Scientist: The target is a DUF3168 domain-containing protein from Thermoactinomycetaceae, or possibly one domain of it: MINIKPIVYQALGNNQALISIVGDRIDYLKSSSNDLPRITFFEVNNVDGDYVDDQAQSGRVSVQVSIWCGDATHLTPIIQEVNNTMKEIGFYRTSSVDLYENDTQIYHKALRYSAKFNL

The starting design is a 67-residue minibinder: NLDGLSKSEIASIALAQYEEVAERYKAGRGKPSDETLERILEYLEIAIKVSSKFREFKEEIEKIKAA

The predicted pose of the binder on its target:
Amino acid sequence: MINIKPIVYQALGNNQALISIVGDRIDYLKSSSNDLPRITFFEVNNVDGDYVDDQAQSGRVSVQVSIWCGDATHLTPIIQEVNNTMKEIGFYRTSSVDLYENDTQIYHKALRYSAKFNL
Amino acid sequence: NLDGLSKSEIASIALAQYEEVAERYKAGRGKPSDETLERILEYLEIAIKVSSKFREFKEEIEKIKAA
């Protein structure tokens, strides 16, 4: 079983173009600050232990990368660099969702990635 | 909620849980337990307060639970 947390964290943190925009505001699951722009990511595992899965012998790991940004003009470069990094480490994007918090005027882009790994 | 997570972070988790269930169900790979679906619905209730877009996701999970 692969530990995806350090792989994704290190890959995102090594992208200098990304870091020039988000700084060190890349966290697993829970943001360490409210400053923007910021990124979280987490592993999306099986959501139910009694889920009837065919017990596939090749593992699939899904990761969600969430981007919060107060300025929409900054979203596109952040999205591009996240996509580049995730592709480099063997992930492909499976979904993209735009969310907006009206009260706080924060854009939230949620990107979902998947990769196959041997179990 | 998950200790110290904001409504935005809970909504991010709810989205991921919704997509995982919906993808597996559409692929014919079954559905989770009623208990798990109820937990996802609780997160989606919080997510709706962040963005009304989550209302359609909640409706889809309710249909899966009822099936």
């Amino acid at each position: 079983m692969i530990n995806i947390k350090p792989i994704v964290y290190q890959a995102l943190g090594n992208n200098q173009a990304l870091i020039s925009i988000v700084g060190d505001r890349i966290d697993y699951l829970k943001s360490s600050s409210n400053d923007l722009p910021r990124i979280t990511f987490f592993e999306v595992n099986n959501v139910d232990g009694d889920y009837v899965d065919d017990q596939a012998q090749s593992g699939r790991v899904s990761v969600q990368v969430s981007i919060w940004c107060g300025d929409a003009t900054h979203l596109t470069p952040i999205i591009q660099e996240v996509n580049n990094t995730m592709k480099e480490i063997g992930f492909y994007r499976t979904s993209s969702v735009d969310l907006y918090e009206n009260d706080t005027q924060i854009y939230h882009k949620a990107l979902r990635y998947s990769a196959k790994f041997n179990l | 909620n998950l200790d110290g997570l904001s409504k935005s972070e809970i909504a991010s988790i709810a989205l991921a849980q919704y997509e995982e269930v919906a993808e597996r169900y559409k692929a014919g790979r079954g559905k989770p337990s009623d208990e798990t679906l109820e937990r996802i619905l609780e997160y989606l209730e919080i997510a709706i307060k962040v963005s009304s877009k989550f209302r359609e996701f909640k409706e889809e999970i309710e249909k899966i639970k009822a099936a």

Where does it sit?

Colleague: Its first helix lies across the target's strands. Binder Ser12 hydrogen-bonds to target Gln64 and Ser66, binder Leu15 and Ala16 cover nonpolar side chains, and binder Glu19, Glu20 and Glu23 pair with target Arg112. At one end, binder Leu5 and Glu9 meet target Lys30, while the third helix rests on target Leu99. All the structures and binding effects here are computed, and nothing is measured.

Scientist: What does Asp34Pro do to the binder?

Colleague: Computed binding stays about level, so the starting design remains the incumbent. Neither residue at this second-helix position keeps a contact with the target. Binder Glu20 gains a contact with target Asn45, to no evident benefit.

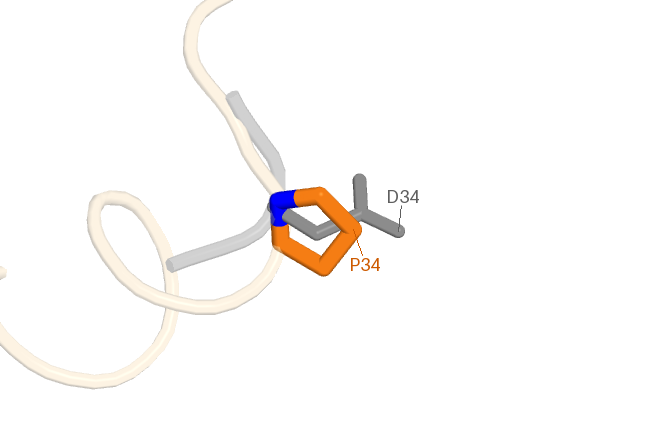
Asp34Pro has no target residue near enough to draw; close-ups show the old side chain in gray, the new in orange and target residues in blue. These views use one predicted model apiece and draw its polar contacts as dashes; only those that persist from model to model count as bonds in the text.

Scientist: And Leu15Ile/Ser33Asn?

Colleague: That mutant comes out ahead in the prediction and becomes the incumbent. In the first helix, Ile15 keeps leucine's contact with target Val97 and also reaches target Ala110. In the loop, Asn33 loses serine's hydrogen bonds to target Asp48. Isoleucine's branching may fit the nonpolar patch better, though the two effects aren't separated.

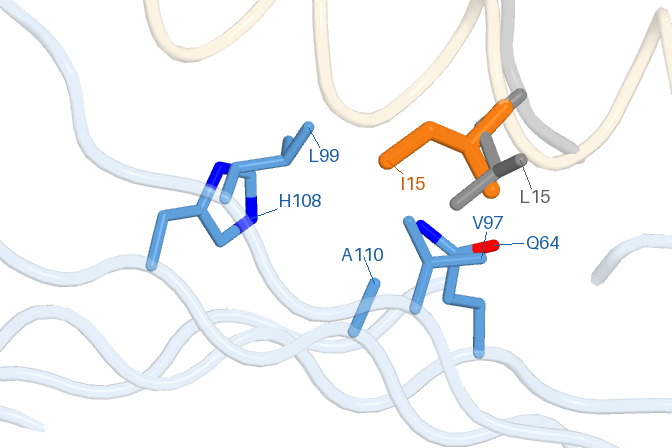
Leu15Ile is shown with target Val97, Leu99 and Ala110.

Scientist: How does Ser12Glu/Glu19Gln fare?

Colleague: Computed binding goes down sharply, and the binder can't be placed reliably. Ser12 bonds to target Gln64 and Ser66 beside Trp68, where glutamate may be too long. Neutral Gln19 also cannot keep glutamate's salt bridge to target Arg112. Either could be responsible.

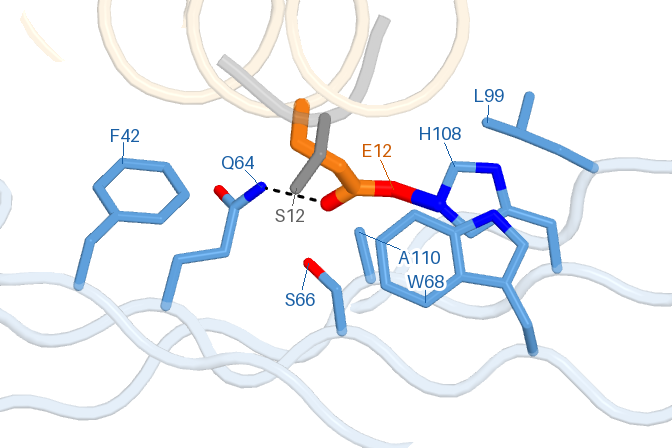
Ser12Glu is shown among target Gln64, Ser66, Trp68 and His108.

Scientist: What about Lys53Glu, in the third helix?

Colleague: The modelled interface deteriorates badly. Lys53 lies against target Leu99 and hydrogen-bonds to the backbone of target Asp98, whereas Glu53 holds no lasting contact. The binder shifts, and its Glu9 loses target Lys30 and Ser31. A negative charge plausibly suits this acidic stretch of the target poorly.

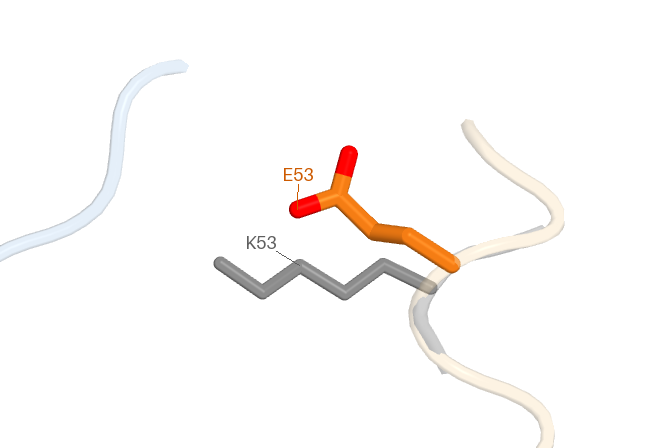
Lys53Glu is shown with the old binder laid onto the new pose and no target residue within drawing range.

Scientist: What happens with Ser8Tyr/Glu9Val?

Colleague: It comes out far behind in the prediction, with no trustworthy placement. Early in the first helix, Ser8 touches target Trp68 and bonds to target Glu101, while Glu9 meets target Lys30 and the Ser31 backbone. Tyrosine may crowd its site, and valine's side chain cannot hydrogen-bond.

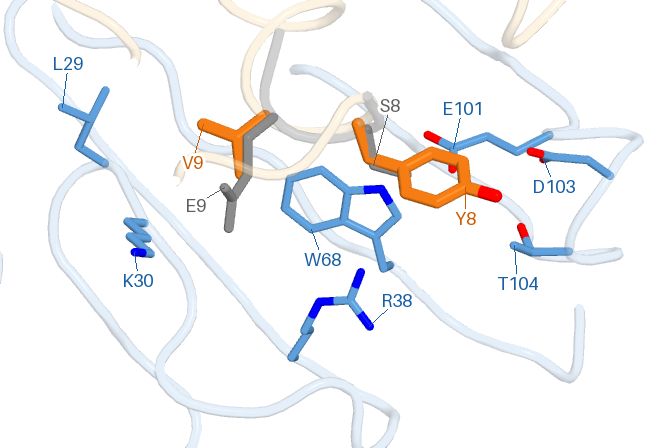
Ser8Tyr/Glu9Val is overlaid on the earlier pose, near target Lys30, Trp68 and Glu101.

Scientist: And Ser8Arg/Lys53Glu?

Colleague: This pair is predicted to impair binding severely. Arg8 forms a salt bridge with target Glu101, but also approaches the positive target Arg38. Glu53 touches target Leu99, with a hydrogen bond to the target backbone at Tyr100 instead of Asp98. Since Lys53Glu does badly alone, arginine's share is unclear.

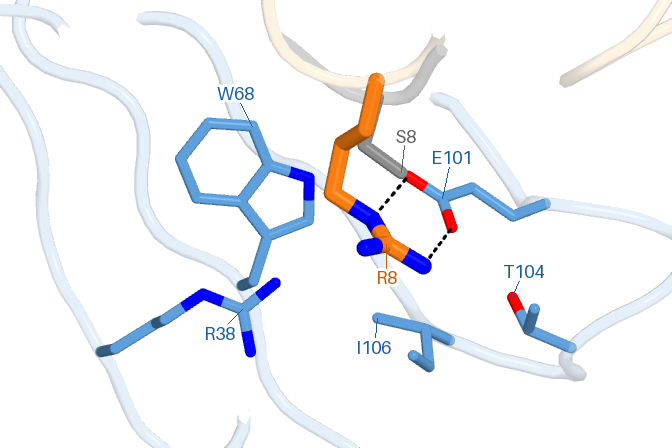
Ser8Arg is shown with target Arg38, Trp68 and Glu101.

Scientist: What does Glu9Arg/Ala16Thr give?

Colleague: A large fall in computed binding, and an uncertain pose. Arg9 would bring a positive charge beside target Lys30. Ala16 fits against target Phe42 and Val44, where the larger, more polar threonine may sit poorly. Both are inferences from the incumbent's contacts.

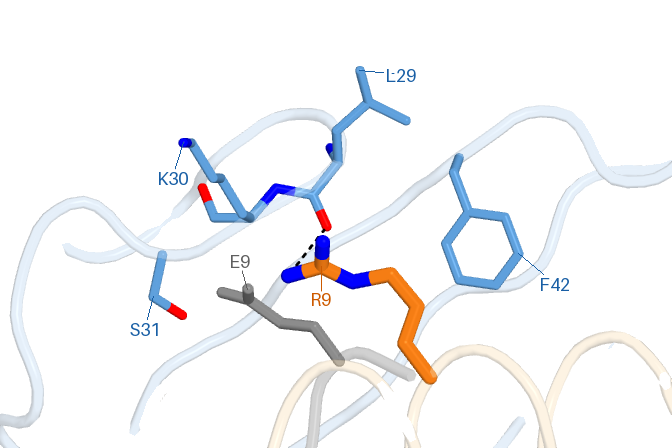
Glu9Arg is shown beside target Leu29, Lys30 and Ser31.

Scientist: How about Ile15Met/Glu20Ile?

Colleague: The prediction puts it far behind and settles on no dependable arrangement. Flexible methionine replaces the branched side chain on target Val97 and Ala110. Ile20 might still cover target Val44, but cannot supply glutamate's salt bridge to target Arg112.

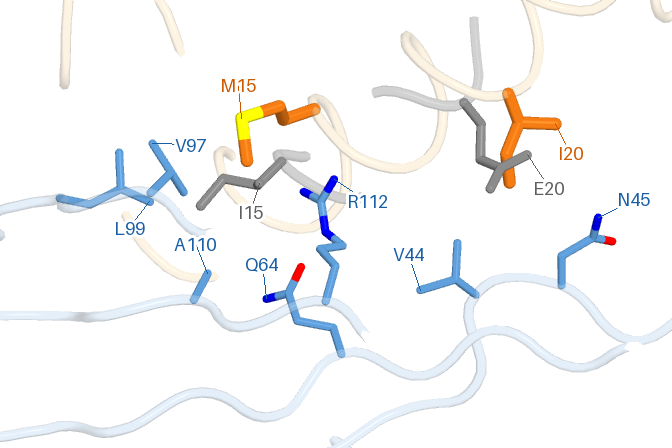
Ile15Met/Glu20Ile is shown with target Val44, Val97, Ala110 and Arg112.

Scientist: And Glu20Gln/Val50Gln?

Colleague: Computed binding goes down, though less drastically. Gln20 loses the salt bridge to target Arg112 and only grazes the target around Val44. In the second helix, Val50 touches target Glu101 and shares a backbone hydrogen bond with target Asn102; Gln50 meets target Leu99 instead. The whole binder shifts, perhaps because it loses anchoring at both positions.

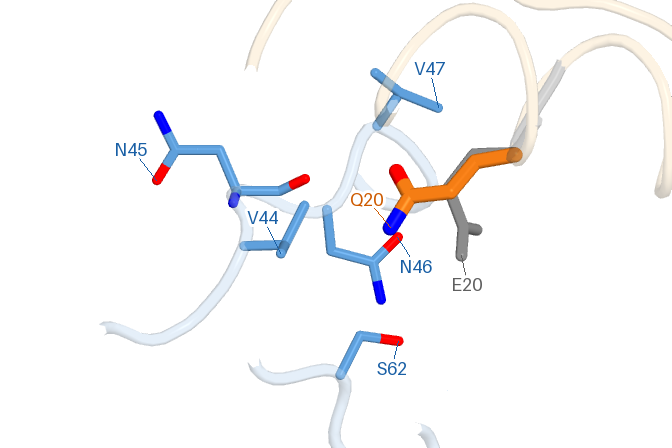
Glu20Gln is shown near target Val44, Asn45 and Val47, with the old binder laid onto the new pose.

Scientist: What comes of Ser8Ala/Glu9Ile?

Colleague: The modelled interface deteriorates greatly, leaving the binder's position in doubt. Neither new side chain can hydrogen-bond, so the links to target Glu101 and the target Ser31 backbone would go. Alanine is small, which suggests that lost polarity, or isoleucine's shape, matters here more than crowding at position 8.

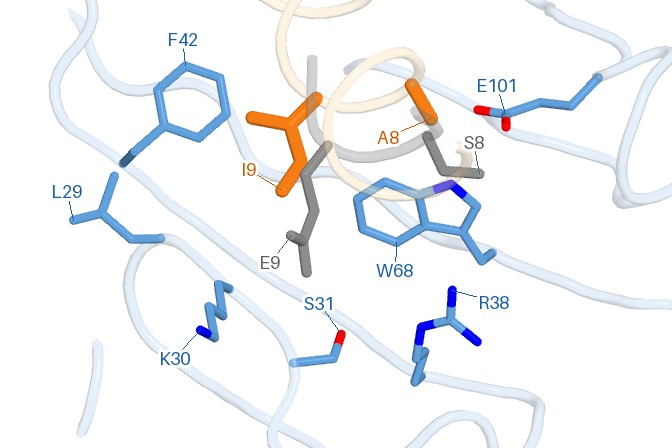
Ser8Ala/Glu9Ile is shown with target Lys30, Ser31, Trp68 and Glu101.

Scientist: What about Glu20Asp alone?

Colleague: It is predicted to impair binding greatly. Asp20 keeps the salt bridge to target Arg112 but loses glutamate's packing against that residue and target Val44. Charge alone therefore seems insufficient. Glutamate's extra methylene probably lets it lie along the surface while reaching its partner.

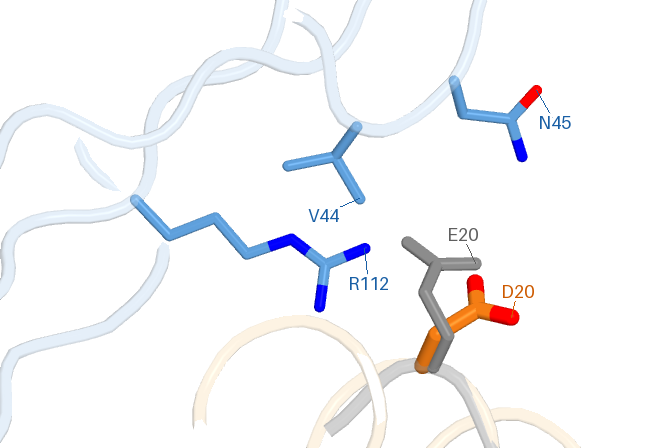
Glu20Asp is shown with target Val44, Asn45 and Arg112.

Scientist: How does Leu5Ile/Glu9Arg do?

Colleague: It falls far behind in the prediction, without a credible pose. Leu5, in the opening loop, leans on target Lys30, and isoleucine changes the shape offered there. Arg9 again risks repelling that lysine, but neither mutation is isolated.

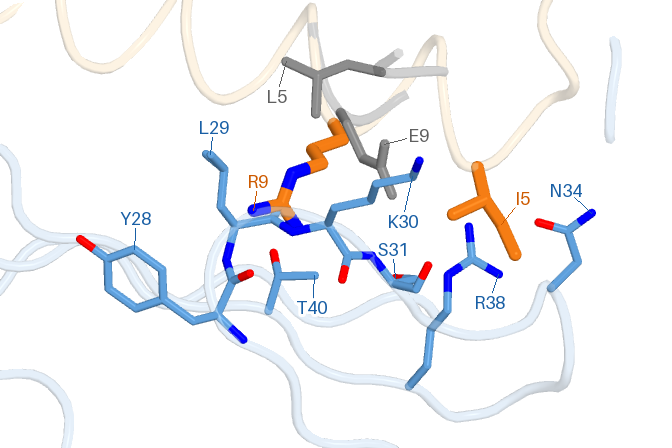
Leu5Ile/Glu9Arg is overlaid on the earlier pose, near target Leu29, Lys30 and Ser31.

Scientist: And Leu5Phe/Val50Ala?

Colleague: Computed binding drops steeply, and the structure is too uncertain to read new contacts from. Phenylalanine adds bulk by target Lys30, while alanine trims the side chain resting on target Glu101. This mutant alone can't tell us which matters.

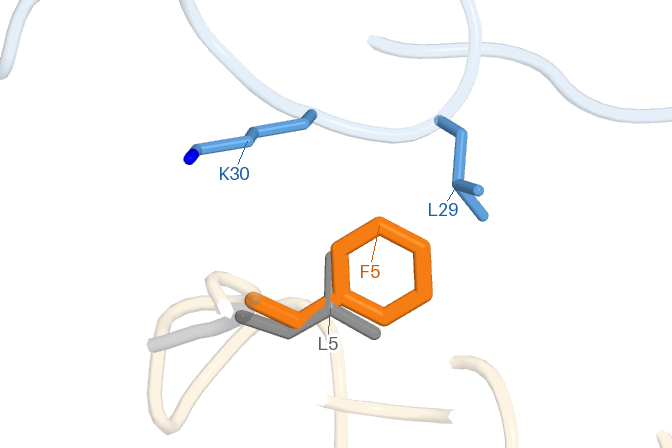
Leu5Phe is overlaid on the earlier pose, beside target Leu29 and Lys30.

Scientist: What does Ser8Tyr/Glu19Asn do?

Colleague: The modelled interface deteriorates severely, with no convincing placement. Tyrosine again puts a large ring where serine fits by target Trp68 and Glu101. Asparagine is shorter than glutamate and uncharged, so it gives up the salt bridge to target Arg112 and may not reach target Ser95.

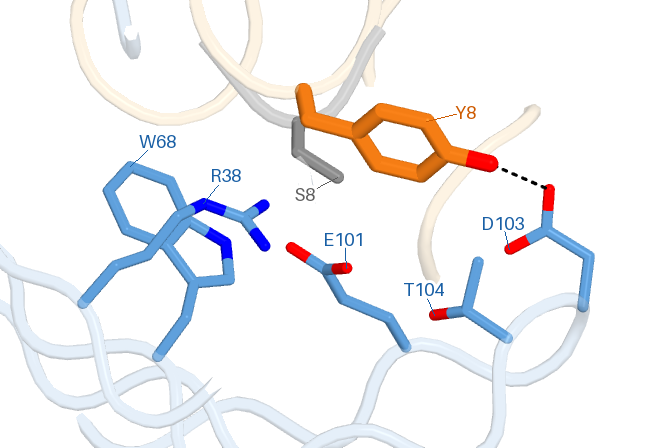
Ser8Tyr is shown with target Arg38, Trp68 and Glu101.

Scientist: How about Ser12Asp/Asn33Ser?

Colleague: Computed binding goes up, making this the incumbent, with Ile15 retained and serine restored at position 33. Asp12 keeps the hydrogen bonds to target Gln64 and Ser66 and the contact with target Trp68, and now also touches and bonds to target His108. Position 33 has no stable contact before or after, so Asp12 is the likelier contributor, though it isn't tested alone. Elsewhere, binder Ser8 trades packing for a hydrogen bond with target Trp68, binder Phe57 reaches target Val97, and binder Ile13 leaves target Phe42.

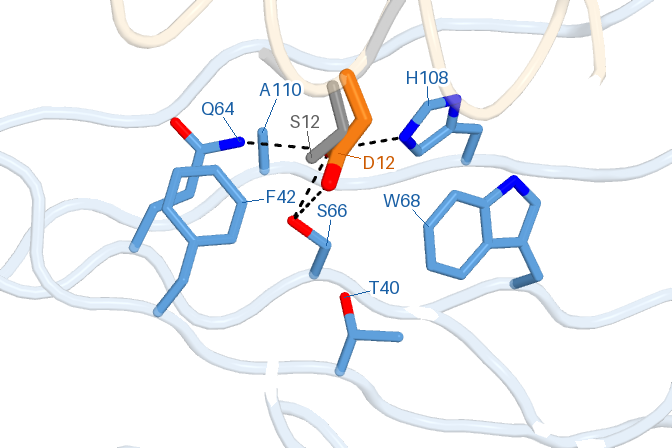
Ser12Asp is shown among target Gln64, Ser66, Trp68 and His108.

Scientist: What happens with Leu5Gln?

Colleague: That mutant comes out far behind in the prediction, and its pose is unresolved. Leu5 only brushes target Lys30 in this incumbent, so the contacts don't explain so large a loss. The position may need a nonpolar side chain.

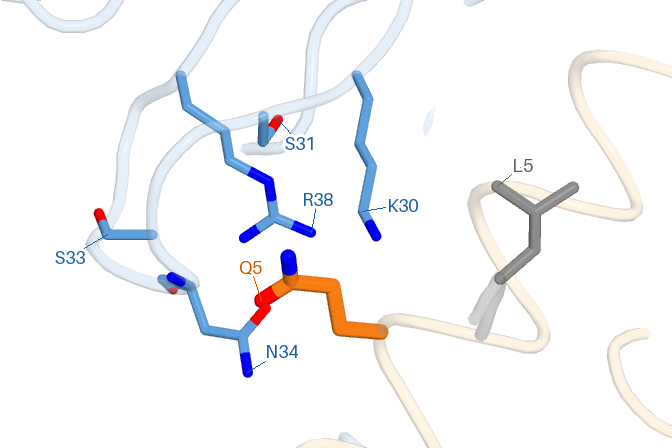
Leu5Gln is overlaid on the earlier pose, near target Lys30, Ser31 and Arg38.

Scientist: And Leu5Phe by itself?

Colleague: The modelled interface improves, and Phe5 joins the incumbent. Its ring lies against target Leu29 and Lys30, plausibly covering more nonpolar surface than leucine. Binder Glu9 now forms a salt bridge with that lysine in place of packing, and binder Thr36 bonds to target Asp48. This casts suspicion on Val50Ala in the earlier pair, although the background sequence also differs.

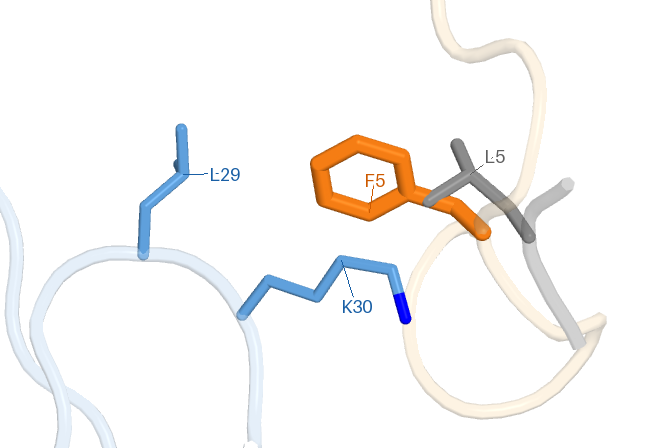
Leu5Phe is shown beside target Leu29 and Lys30.

Scientist: What about Ser8Glu/Arg24Pro?

Colleague: It is predicted to impair binding heavily, and no reliable complex emerges. Glu8 would face target Glu101 with a like charge, where serine bonds to it and to target Trp68. Pro24 removes arginine's salt bridge to target Asp53 and may distort the first helix.

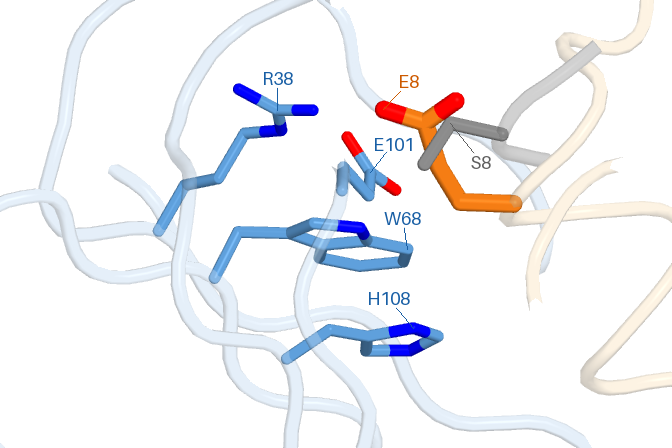
Ser8Glu is shown with target Arg38, Trp68, Glu101 and His108.

Scientist: And Glu9Ile/Phe57Asn?

Colleague: Computed binding goes far down, with the placement again unclear. Ile9 cannot keep the salt bridge to target Lys30 or the hydrogen bond to target Ser31. In the third helix, Asn57 replaces a ring resting on target Val97 with a small polar group. Either loss could matter.

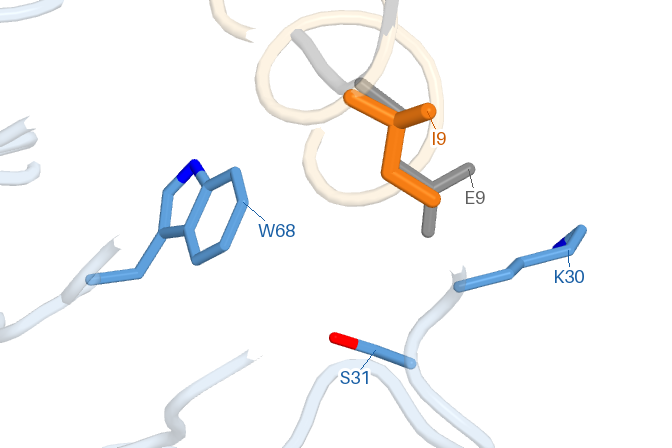
Glu9Ile is overlaid on the earlier pose, near target Lys30, Ser31 and Trp68.

Scientist: Which design is best overall?

Colleague: The one carrying Leu5Phe/Ser12Asp/Leu15Ile, which comes out far ahead of the start in the prediction and has a confidently modelled interface: NLDGFSKSEIADIAIAQYEEVAERYKAGRGKPSDETLERILEYLEIAIKVSSKFREFKEEIEKIKAA

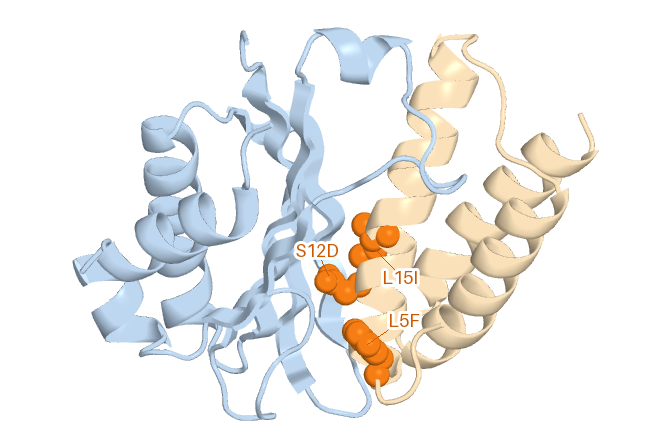
The final complex shows the target in pale blue and the binder in pale orange, with side chains that differ from the start as orange spheres.

Scientist: So what does this target want from a binder?

Colleague: The predictions favor a first helix with closely fitted side chains. At its center, they favor a short polar residue at position 12, with aspartate reaching target Gln64, Ser66 and His108. Beside it, the best design has isoleucine at 15 over target Val97 and Ala110, and alanine at 16 over target Phe42 and Val44. Glutamates at 19 and 20 suit target Arg112, and at 20 length appears to count as well as charge.

Toward the binder's amino terminus, they favor phenylalanine at 5 for target Leu29 and Lys30, serine at 8 for target Trp68 and Glu101, and glutamate at 9 for target Lys30 and Ser31. Binder Val50, Lys53, Phe54 and Phe57 add support along the target strand from Val97 to Glu101.

The clearest things to avoid, each tested alone, are glutamine at 5, aspartate at 20 and glutamate at 53. The predictions also disfavor every mutant that replaces binder Ser8, Glu9, Glu19 or Val50, but those mutations always come in pairs, so their individual importance is less certain.